Scientist: What is the target, and where does the binder sit on it?

Colleague: It is Rpo8, a subunit of DNA-directed RNA polymerase from the archaeal family Desulfurococcaceae. The site is a surface of strands and adjoining loops, mixing hydrophobic and charged side chains. All structures and changes in binding here are computed, not measured.

Scientist: The target sequence is: MSIQLECVINGVEDLRMPKVYRVHASCGEVQLDVELHNEVIPKAMLTGKNMRVEVSREKEKCMQHYFCGQGYVVSVGKAGENQRVVISLHGFLVVLKTPSQLGLNPMDQVFIGADFE

The starting design, a 70-residue minibinder, is: NNKEVEKAGIKIVLEDGELKIYPAGSKEPPENPPSKQEYKMILEKLEDYFPNDKEIQETIEVIEEVIELM

Co-folded model of the target and the binder:
Amino acid sequence: MSIQLECVINGVEDLRMPKVYRVHASCGEVQLDVELHNEVIPKAMLTGKNMRVEVSREKEKCMQHYFCGQGYVVSVGKAGENQRVVISLHGFLVVLKTPSQLGLNPMDQVFIGADFE
Amino acid sequence: NNKEVEKAGIKIVLEDGELKIYPAGSKEPPENPPSKQEYKMILEKLEDYFPNDKEIQETIEVIEEVIELM
């Protein structure tokens, strides 16, 4: 499975954890939040406002991106007609809200690849 | 001391001192499950990010039980 998202960043907010921030992005009908560490992805890399994200089960696909995080699905639920998926990248959350069923289940291992333009 | 709990899409089995955590409906545990420390981080962030979400509360309860069994 591979889910490819072409995203526009709408906001960036600092979190209570030092040097950690949250990106809010829209990827067509998908709403995406991604938590990132400033020492891994400096905020200056987000000035172009475009972000490409791939969710896959294959490490090799993920390794082709500028950023690659290994994660686990924490929760799969519903928000109205949307599916909400919460993924943890070693404690950093990625939250997807989508009208599509992604076929993900809690404890599934996934890889999050990201490129910034 | 054997225990089996299934909640929020996760199945927890403690058998003969061995803890196994599965996706619900799966017979195979993940190869590299999250560590205790990662679960603690997830728990704190879920409570902060989703304070009043009933589905997330069920997930929190499962994670709390996993942490306690580790």

How do they fit together?

Colleague: The binder's strands cover target P106 and M107, and a loop lies against target Y72. Its first helix runs from target S88 and H90 toward E35 and R16, while its second reaches target G77 and R84. This design is our first baseline, the best so far, against which a candidate is compared.

Scientist: What happens when the binder takes N to S at position 32, P to A at 33 and E to V at 38?

Colleague: A large predicted loss, with no reliable placement of the binder. In the baseline, binder N32 makes a backbone hydrogen bond to target Y72, and binder E38 hydrogen-bonds to target S88 and the H90 backbone. Valine's side chain cannot form such bonds, which may contribute.

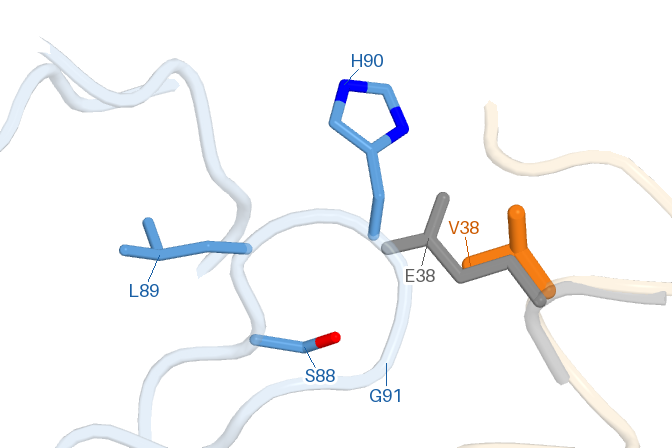
E to V at binder position 38 near target S88, H90 and G91, with the old side chain gray, the new one orange and target residues blue. Each close-up shows one of several predicted models, with close polar atoms joined by dashes; the text goes by what most predictions agree on, which may be fewer bonds.

Scientist: And E to K at position 28, E to K at 47 and D to E at 48?

Colleague: That is predicted to be neutral, so the baseline stays. Binder positions 28 and 47 make no lasting target contact before or after. At 48, a salt bridge to target R16 fades to a glancing touch, suggesting that this bridge is dispensable.

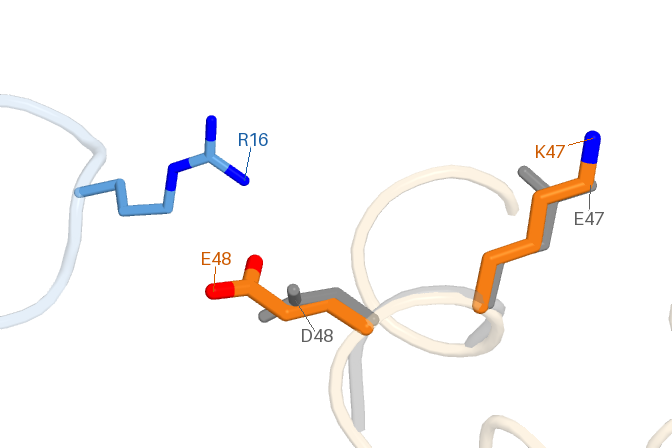
D to E at binder position 48 and E to K at 47, with target R16.

Scientist: How about P to M at position 23, P to F at 33 and D to Y at 53?

Colleague: These replacements are predicted to impair binding severely, and no dependable pose emerges. Binder P23 normally rests on target M107, and binder D53 pairs with target R84. Removing that charge and two backbone-stiffening prolines could disturb both the interface and the binder's shape.

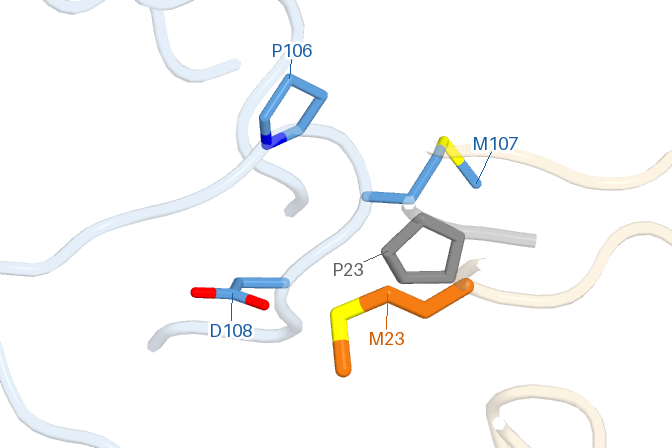
P to M at binder position 23, beside target P106, M107 and D108.

Scientist: What of A to E at position 8, L to K at 46 and I to A at 63?

Colleague: The candidate is predicted to be strongly deleterious, and its placement is uncertain. The original residues only graze the target, so their contacts explain little. Binder L46 lies near target V74, V86 and L93, a hydrophobic setting that probably suits lysine poorly.

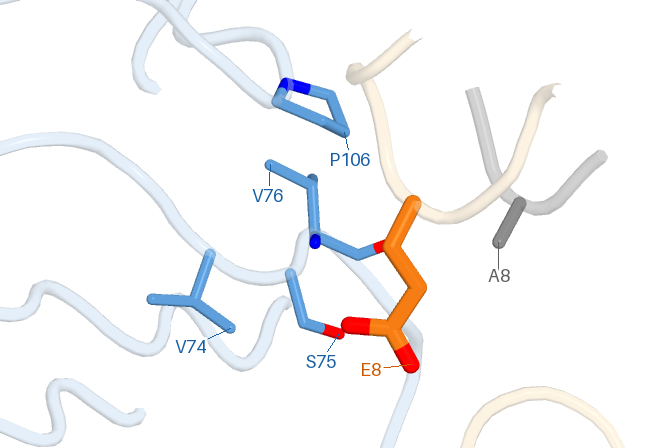
A to E at binder position 8, overlaid on the earlier design's pose, with target V74, S75, V76 and P106.

Scientist: Suppose we take Y to M at position 22 and D to P at 48?

Colleague: The pair is predicted to improve binding, and both enter the baseline. Binder M22 brushes target M107, where tyrosine has no stable contact. Binder P48 gives up the salt bridge to target R16, while neighbouring binder Y49 gains packing against target L93. That packing may help, but neither replacement can be credited alone.

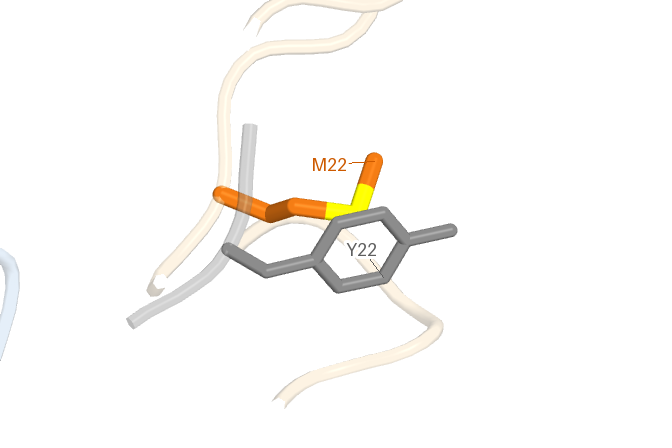
Y to M at binder position 22, with no target residue close enough to draw.

Scientist: And I to T at position 21, I to H at 42 and L to D at 46?

Colleague: A large predicted loss, leaving the binder's position unresolved. In the baseline, binder I21 lies against target M107, and binder I42 against target V74 and S88. All three replacements make hydrophobic side chains polar or charged, probably spoiling that packing and perhaps the fold.

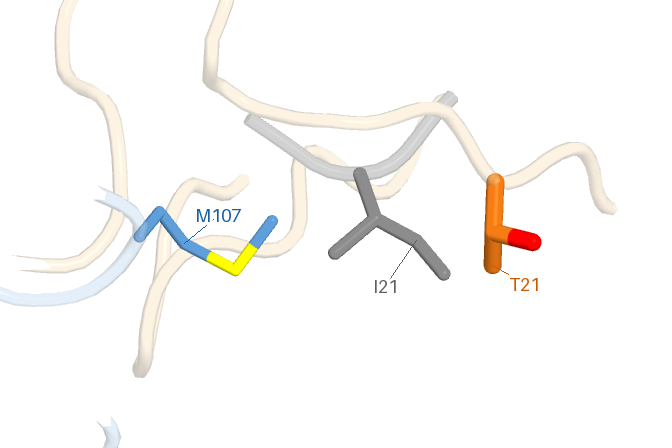
I to T at binder position 21, overlaid on the earlier design's pose, with target M107.

Scientist: What follows from E to K at position 47, P to D at 48 and F to Y at 50?

Colleague: A predicted gain, and this becomes the baseline. Binder D48 recovers its bridge to target R16. Binder Y49 trades packing on target R22 for a hydrogen bond to target E35, and binder E31 adds a backbone bond to target Y72. Binder Y50 meets target R84, V86 and V95 more lightly than phenylalanine does, and binder K47 stays clear. The added polar contacts plausibly outweigh the reduced packing.

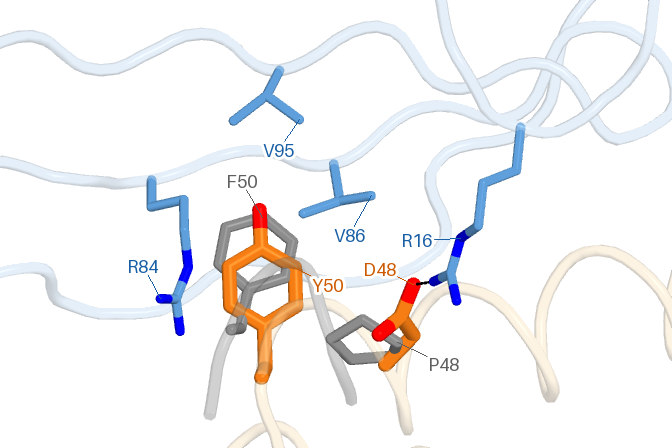
F to Y at binder position 50 and P to D at 48, with target R16, R84, V86 and V95.

Scientist: How do M to R at position 22 and E to I at 55 fare?

Colleague: They are predicted to be deleterious. Binder position 22 grazes target M107 either way. Binder I55 rests against target G77 and K78 but lacks glutamate's hydrogen bond to the K78 backbone. Binder P30 and E31 also let go of target Y72, and binder Y49 swaps its bond to target R22 for packing. The new packing apparently fails to compensate.

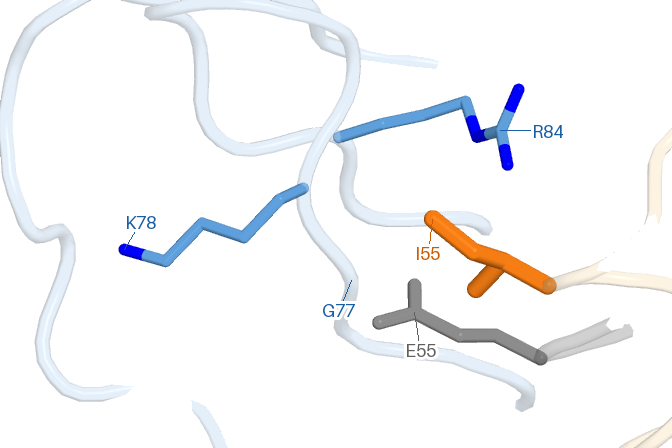
E to I at binder position 55, with target G77, K78 and R84.

Scientist: What about K to R at position 7 and Y to F at 39?

Colleague: This candidate is predicted to be beneficial, and both replacements join the baseline. Binder position 7 stays off the interface. Binder F39 settles against target M107, which tyrosine only skims. Dropping the hydroxyl probably suits that nonpolar methionine, though the two replacements are not separated.

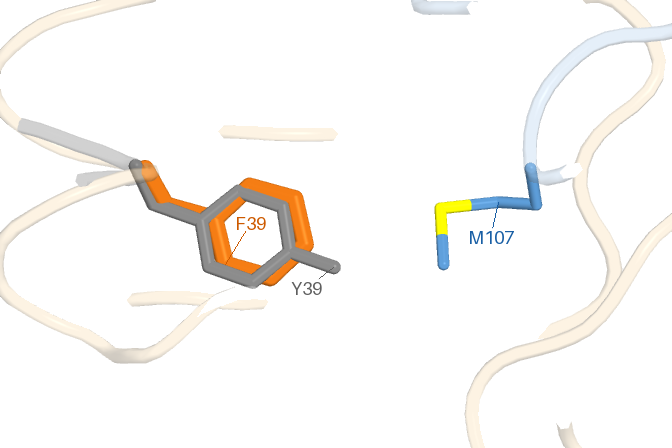
Y to F at binder position 39, with target M107.

Scientist: And P to K at position 23, P to W at 34 and E to T at 38?

Colleague: They are predicted to impair binding greatly. Binder K23 exchanges packing on target M107 for a salt bridge to D108, and binder W34 spreads over target Y72, V74 and S88. However, binder T38 keeps only packing on target H90, losing the hydrogen bonds to S88 and the H90 and G91 backbone. Binder P30 and N32 also release target Y72. The lost contacts seem worth more than the new ones.

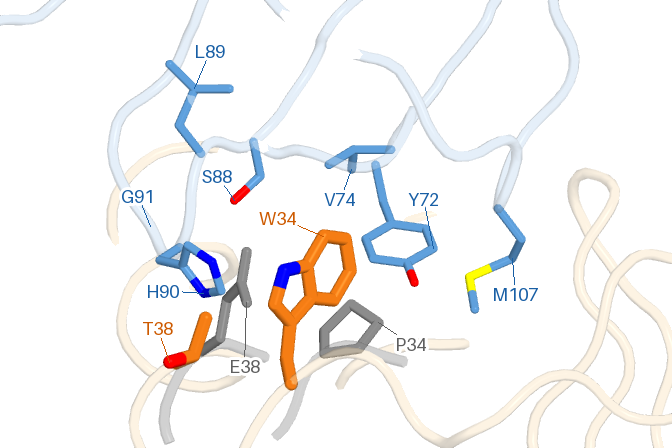
P to W at binder position 34 and E to T at 38, with target Y72, V74, S88, H90 and M107.

Scientist: What comes of I to V at position 21, Y to F at 49 and Y to H at 50?

Colleague: A steep predicted loss. Binder V21 still meets target M107, but binder H50 loses contact with target R84. Binder F49 lies against target R22, D33 and V95 without tyrosine's hydrogen bonds to R22 and E35. Among these charged neighbours, unlike at position 39, the hydroxyl appears useful.

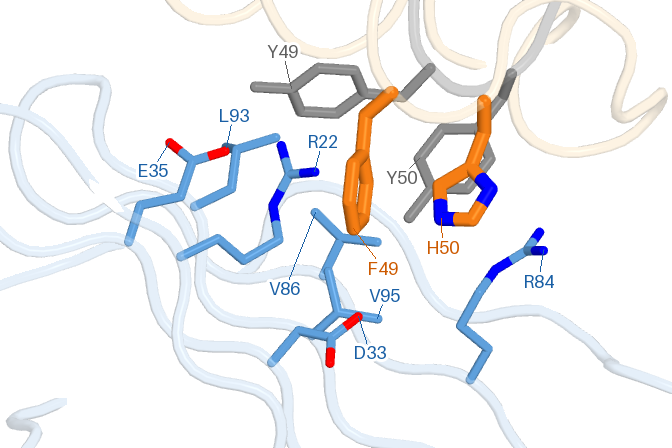
Y to F at binder position 49 and Y to H at 50, with target R22, D33, E35, R84 and V95.

Scientist: Suppose it is E to I at position 38 and E to A at 55?

Colleague: That pair is predicted to impair binding. Binder I38 still touches target H90 but makes none of glutamate's hydrogen bonds, and binder A55 no longer reaches target G77 or K78. Both replacements remove bonds to the target's backbone, a likely cause.

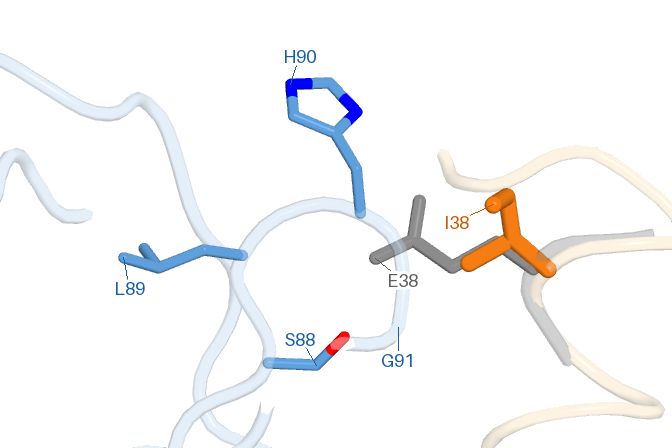
E to I at binder position 38, with target S88, L89, H90 and G91.

Scientist: How about I to V at position 10, K to Y at 45 and I to R at 63?

Colleague: These are predicted to be highly deleterious, with no trustworthy arrangement of the complex. In the baseline, binder I10 covers target P106 and M107, while binder K45 forms a salt bridge with target E35 and bonds to the G91 backbone. Tyrosine lacks that positive charge, though the other replacements may share the blame.

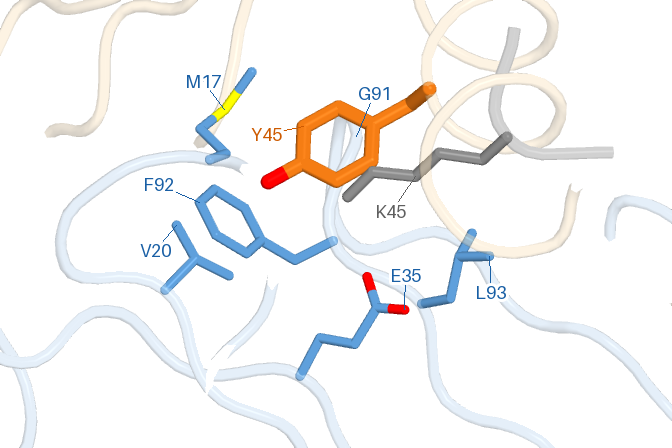
K to Y at binder position 45, with target M17, E35, G91 and L93.

Scientist: And R to T at position 7, E to D at 38 and Y to E at 49?

Colleague: The predicted loss is large. Binder T7 remains clear of the target. The shorter binder D38 bonds only to target H90. Binder E49 forms a salt bridge with target R22 but sits close to the likewise negative target E35. Reduced reach and charge repulsion could both contribute.

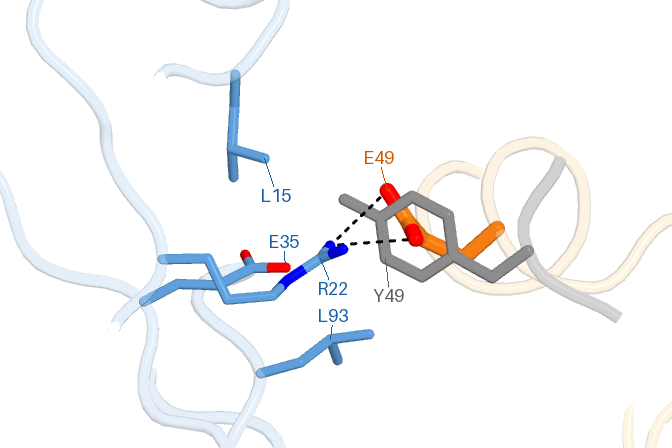
Y to E at binder position 49, with target L15, R22, E35 and L93.

Scientist: What do P to L at position 34 and F to I at 39 do?

Colleague: They are predicted to impair binding sharply, and the binder cannot be placed with confidence. In the baseline, binder P34 contacts target Y72 and M107, and binder F39 also leans on target M107. Both replacements are hydrophobic, which suggests that shape matters here too.

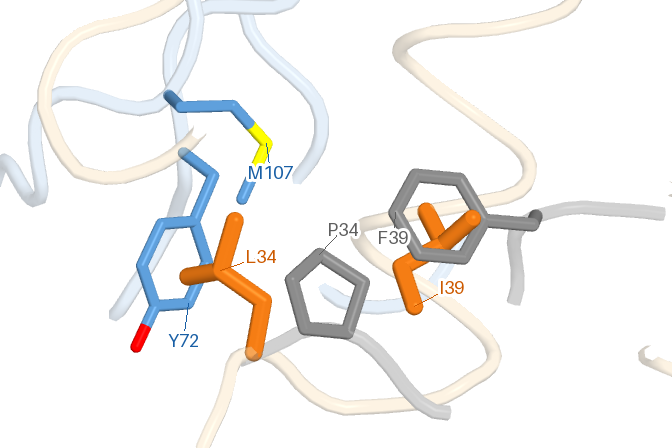
P to L at binder position 34 and F to I at 39, overlaid on the earlier design's pose, with target Y72 and M107.

Scientist: What of Y to A at position 49 and E to Q at 55?

Colleague: A large predicted loss. Binder A49 loses tyrosine's contacts with target R22, E35 and L93, whereas binder Q55 keeps glutamate's contacts with target G77 and K78. Binder E38 also loses its bond to target G91. The missing tyrosine is the likelier cause.

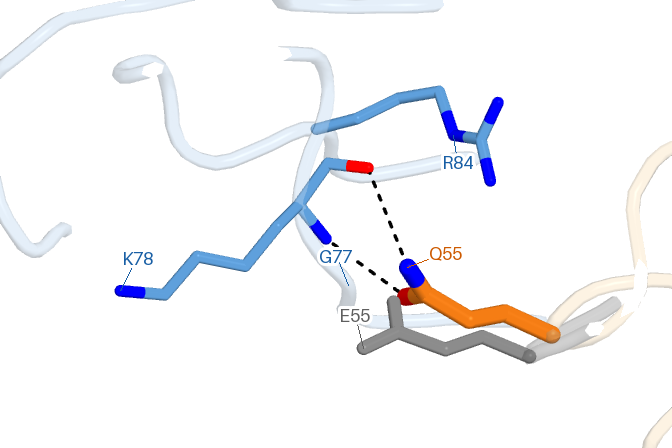
E to Q at binder position 55, with target G77, K78 and R84.

Scientist: Which design comes out best overall?

Colleague: The current baseline, a large predicted gain over the start, with a confidently modelled interface. It carries K to R at position 7, Y to M at 22, Y to F at 39, E to K at 47 and F to Y at 50.

Its sequence is: NNKEVERAGIKIVLEDGELKIMPAGSKEPPENPPSKQEFKMILEKLKDYYPNDKEIQETIEVIEEVIELM

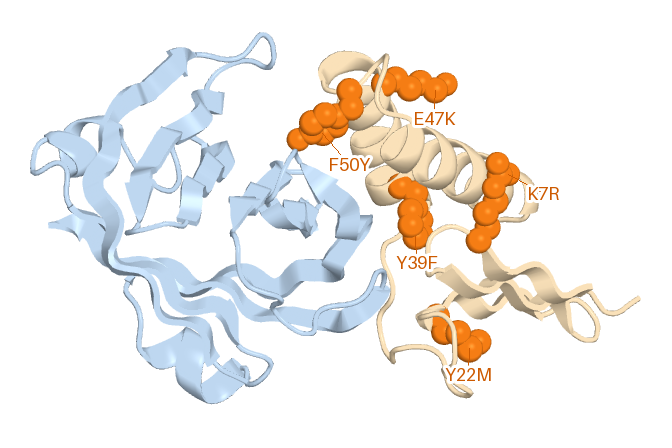
The whole final complex, with the target pale blue, the binder pale orange and side chains that differ from the start as orange spheres.

Scientist: So what does this target want from a binder?

Colleague: The replacements come in groups, so individual preferences are inferences. The predictions favor close-fitting nonpolar side chains around target M107 and Y72, supplied by binder I10, I21, P23, P34 and F39, with binder I42 and L46 near target V74. They favor glutamate at binder position 38 to reach target S88, H90 and G91, lysine at 45 to pair with target E35, tyrosine at 49 to bond with target R22 and E35, and a side chain at 55 that can hydrogen-bond to the target's K78 backbone. Binder positions 28, 47 and 48 look tolerant. The predictions disfavor putting charges in the hydrophobic patches, shortening the glutamate at 38 or making it nonpolar, and stripping position 49 of its ring or hydroxyl.